# Designing a helical minibinder against a bacterial DNA strand transferase

This site on a bacterial DNA strand transferase is mostly loops, where aromatic rings sit among charged and amide side chains. A binder has to cover the greasy surfaces while leaving their polar neighbours either partnered or in water.

Target sequence: MPCPHNEISIVQRSQRQSAVAAAAYQSGEKLFCEYDQQVKHYPEKRGIVHNEILLPPNAPPEYADRNTLWNAAEAVEKQWNSQLARRWVLTIPREIPPDQYAVLVREFCQQQFVSKGMIADFAIHDPHPPGHNPHAHVMLTMRAMDEHGKWLPKSRKVYDLDENGERIKLPSGRWKSHKEDTVDWNDQKYCEIWRHEWEVIQNRYLEANDRPERVDLRSYARQGLDIVPTVHEGAAVRQMEKPQGGYGGLE

Starting binder, 92 residues: GDDEKEEKNKKELLKLLEKMEKLLDFYSKNFDDLDEDGLEEFKEKMNEIGLKILKLYRISKDPEIKRKVKRDLKRFLRRYSRIVKRFEREKR

Every structure and every judgement about binding here comes from computation, with no experiment behind it. All substitutions are in the binder, and each mutant is made from and compared with the current lead.

## Helix 2 and its polar contacts

N47H makes predicted affinity fall sharply. Binder Asn47, in helix 2, rests against target Gln79 and Trp80, hydrogen bonding to Gln79 and to the Trp80 backbone. With histidine the binder docks differently, and residue 47 meets target His5 instead. The bulkier ring probably cannot reproduce the amide's hydrogen bond geometry, and Asn47 stays.

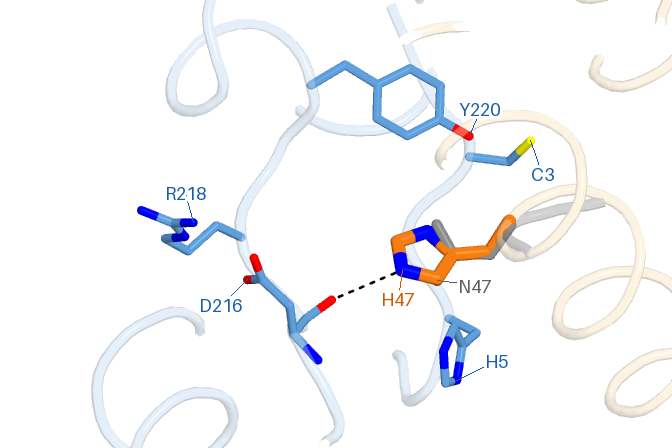
N47H near target Cys3, His5 and Tyr220, with the old binder overlaid on the new pose (old side chain gray, new orange, target blue). Throughout, dashed lines are the polar contacts of just the one model drawn; the discussion ignores those that don't recur across predictions.

R58I raises predicted affinity and becomes the current lead. Binder Arg58 lies against target Tyr35 and Asp36 and hydrogen bonds to Tyr35. Isoleucine gives up that bond but still touches both residues. A compact hydrophobic group may cover the tyrosine at less cost than a flexible, strongly hydrated arginine.

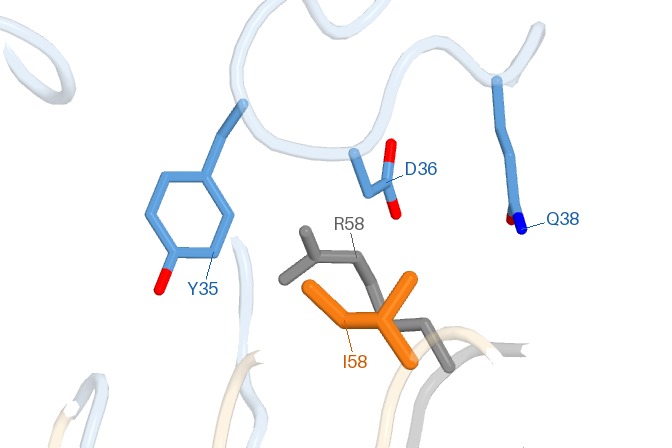
R58I beside target Tyr35, Asp36 and Gln38.

D37Y+K43Q+G50I is predicted to be severely damaging and is dropped. In the lead, binder Asp37 forms a salt bridge with target Arg174, binder Lys43 sits near the like-charged target Lys179, and binder Gly50 grazes target Trp80. The mutant cannot be placed reliably, so its contacts are unknown. Losing the salt bridge or crowding the tryptophan could each outweigh any relief of repulsion.

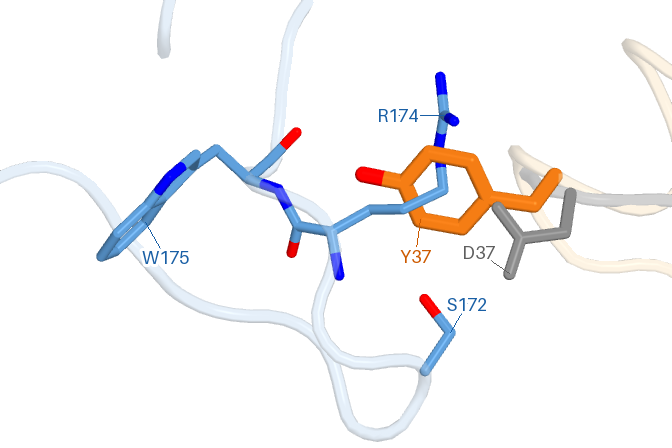
D37Y overlaid on the earlier pose, with target Ser172, Arg174 and Trp175.

## Helices 1 and 3 and the surroundings of target Trp80

Y57W+R78H+Y80F is expected to be a far weaker binder, so the lead stands. Binder Tyr57 normally leans on target Arg16, and binder Tyr80 on target Trp80, while binder Arg78 has no lasting contact. No dependable complex emerges for the mutant. Both aromatic swaps look conservative, but they alter ring size or remove a hydroxyl; which of the three substitutions matters is unresolved.

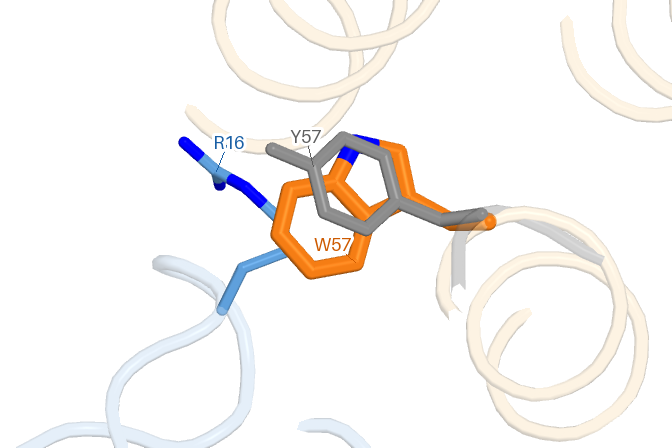
Y57W superimposed on the earlier pose, next to target Arg16.

K8A leaves predicted affinity about the same and is not carried forward. Neither lysine nor alanine at this helix 1 position engages the target consistently, which fits the neutral result.

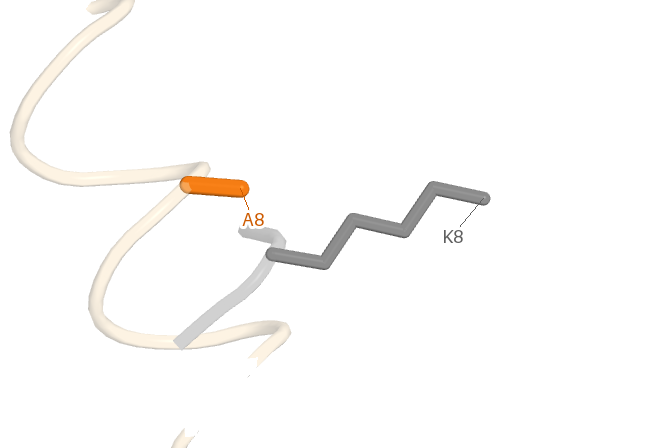
K8A, with no target residue close enough to draw.

With L14I+M20F+S28A, predicted affinity rises, and all three helix 1 substitutions join the lead. Only position 20 has a steady target contact, with phenylalanine replacing methionine against Trp80. An aromatic ring plausibly suits the indole, though it cannot be credited separately. Elsewhere, binder Met46, Leu54 and Lys74 lose their packing against target Trp80, Arg16 and Gln15 respectively, suggesting that the interface resettles.

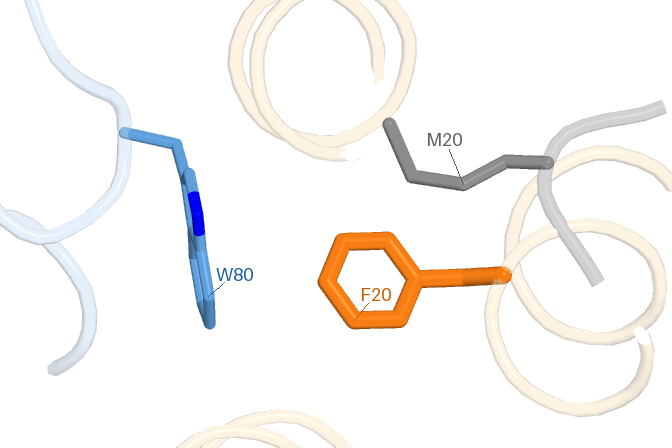
M20F against target Trp80.

M46F+G50A+K61D sends predicted affinity steeply down and is discarded. Binder Met46 and Gly50 only brush target Trp80 in the lead, and binder Lys61, in a loop, has no regular partner. The mutant yields no trustworthy docking. Enlarging two residues beside the indole may leave it too little room, although the charge reversal could contribute.

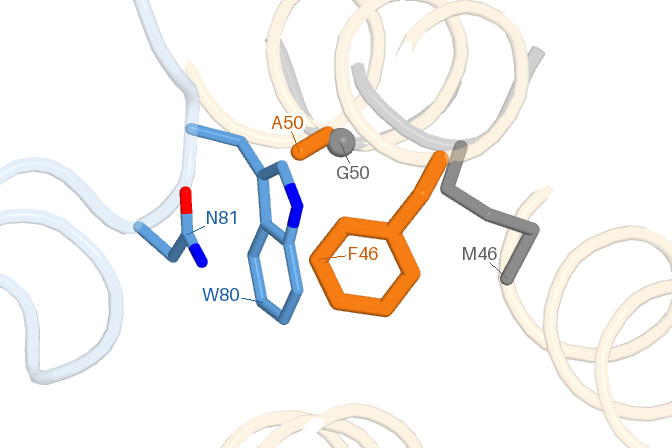
G50A and M46F overlaid on the earlier pose, with target Trp80 and Asn81.

## The rim and the turn between helices 2 and 3

I59V is predicted to be tolerated, with no real gain, so Ile59 remains. Although it neighbours binder Ile58, this position makes no steady target contact with either side chain.

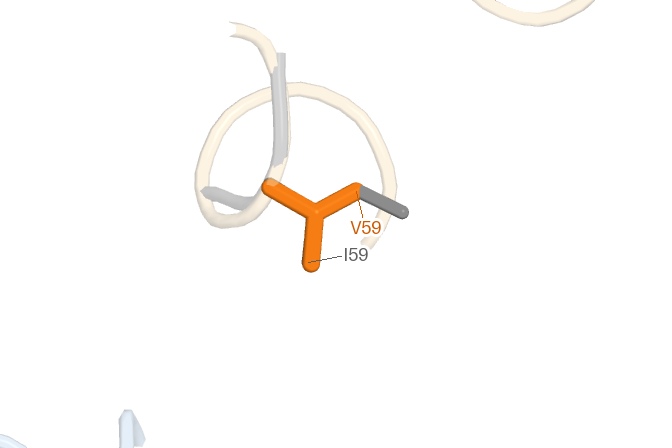
I59V, with no target residue within drawing range.

E21N is expected to bind about as well as the lead and is not kept. Neither residue holds a contact with the target. A salt bridge appears elsewhere, between binder Glu40 and target Lys179, without an evident benefit.

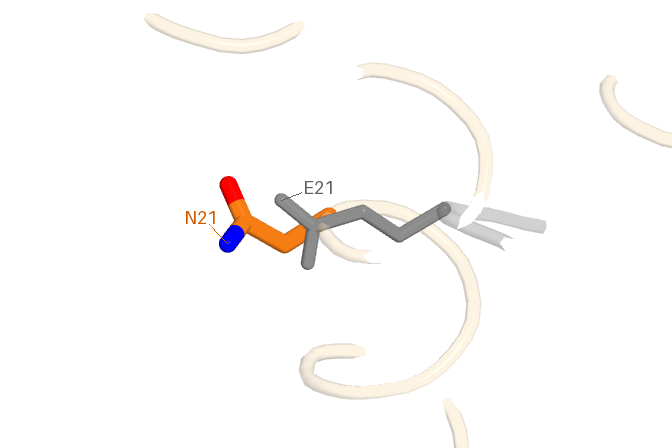
E21N, with no target residue near enough to show.

D62H lowers predicted affinity, and Asp62 is retained. This loop position has no persistent target contact before or after. Binder Leu54 regains target Arg16, and binder Lys70 gains a salt bridge to target Glu251, so the contacts do not explain the decline.

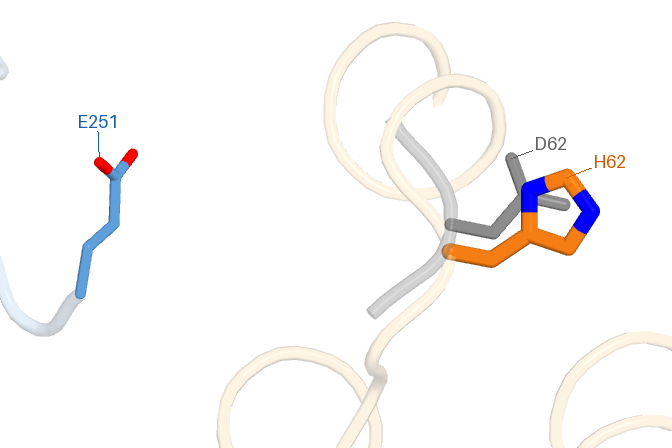
D62H with target Glu251.

L23V+I58R+P63K is expected to be a much weaker binder and is set aside. Binder positions 23 and 63 stay out of steady contact. Where Ile58 touches both target Tyr35 and Asp36, arginine keeps only Asp36, while binder Leu54 again picks up target Arg16. Uncovering Tyr35 fits the earlier preference for isoleucine, but the other substitutions might also disturb the binder's fold.

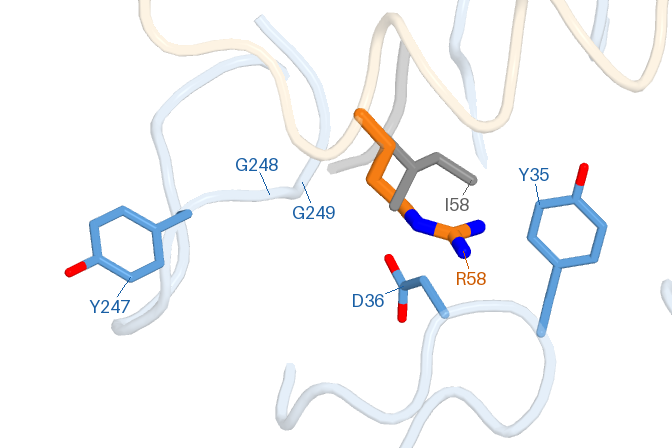
I58R among target Tyr35, Asp36, Tyr247 and Gly248.

For K5Q+I58R+Y80N, predicted affinity falls a long way, leaving the lead unchanged. Binder Lys5 has no stable partner to lose, but Ile58 covers target Tyr35 and Asp36, and binder Tyr80 flanks target Trp80. No reliable arrangement is found for the mutant. Weakening two hydrophobic patches at once is a reasonable, unproven explanation.

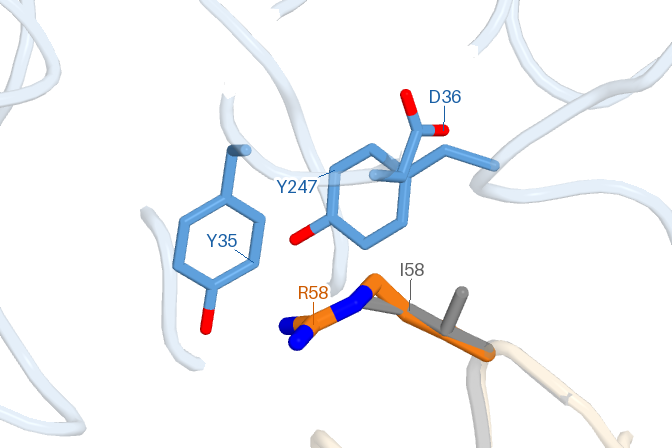
I58R superimposed on the earlier pose, near target Tyr35, Asp36 and Tyr247.

## The middle of helix 2

M46A+R79K+S81N is predicted to be advantageous and becomes the current lead. Binder Ala46 only skims target Trp80, as methionine does, and positions 79 and 81 in helix 3 have no steady target contact in either form. The contacts offer no clear reason for the gain, and no single substitution can claim it.

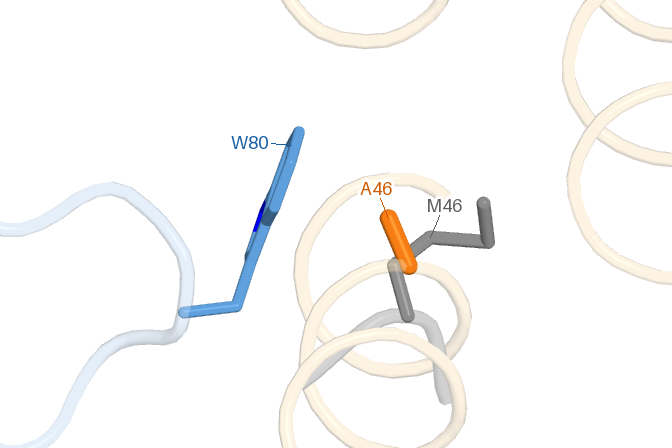
M46A beside target Trp80.

G50A causes a large drop in predicted affinity, so Gly50 stays. Glycine scarcely reaches target Trp80, whereas alanine presses against it and the binder shifts. The missing side chain probably leaves space that the indole needs. That would also fit the heavy losses in the earlier mutants containing G50I or G50A: an added contact can cost more than it gives if it displaces the surrounding interface.

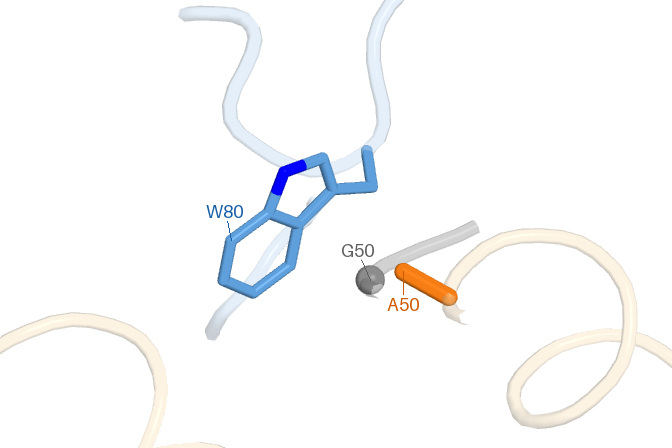
G50A next to target Trp80.

## The final interface

The best design overall is the M46A+R79K+S81N mutant, which also inherits R58I and L14I+M20F+S28A. Its complex is confidently modelled, and its predicted affinity is far above that of the starting binder.

Final sequence: GDDEKEEKNKKELIKLLEKFEKLLDFYAKNFDDLDEDGLEEFKEKANEIGLKILKLYIISKDPEIKRKVKRDLKRFLRKYNRIVKRFEREKR

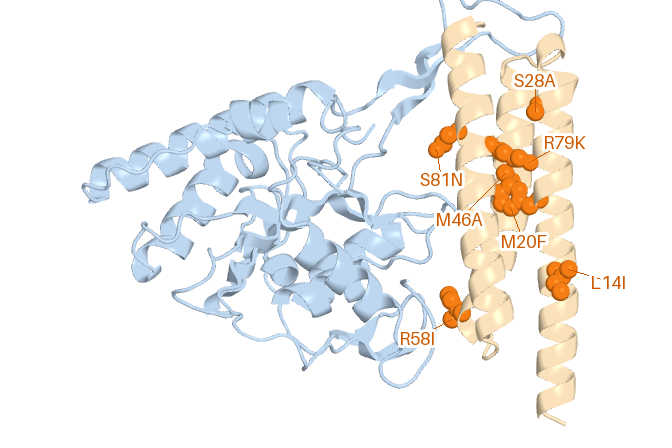
The whole final complex, with the target pale blue, the binder pale orange and side chains that differ from the start as orange spheres.

The predictions favor a hydrophobic pocket around target Trp80, lined by binder Phe20, Leu51, Leu54, Leu73, Leu77 and Tyr80. Beside it they favor glycine at 50 and an asparagine at 47 that hydrogen bonds to target Gln79 and the Trp80 backbone. Position 46 can be as small as alanine. At the second patch, target Tyr35 and Asp36, isoleucine is preferred to arginine at binder position 58.

Around the edge, binder Asp37 pairs with target Arg174, while binder Tyr57 and Lys70 lie against target Arg16 and make polar contacts with target Glu251. None of these is tested alone, so the evidence is firmest for positions 47, 50 and 58. The predictions argue against adding bulk at 50, placing histidine at 47 or 62, and restoring arginine at 58, and they suggest caution in replacing the binder's Asp37, Tyr57 or Tyr80.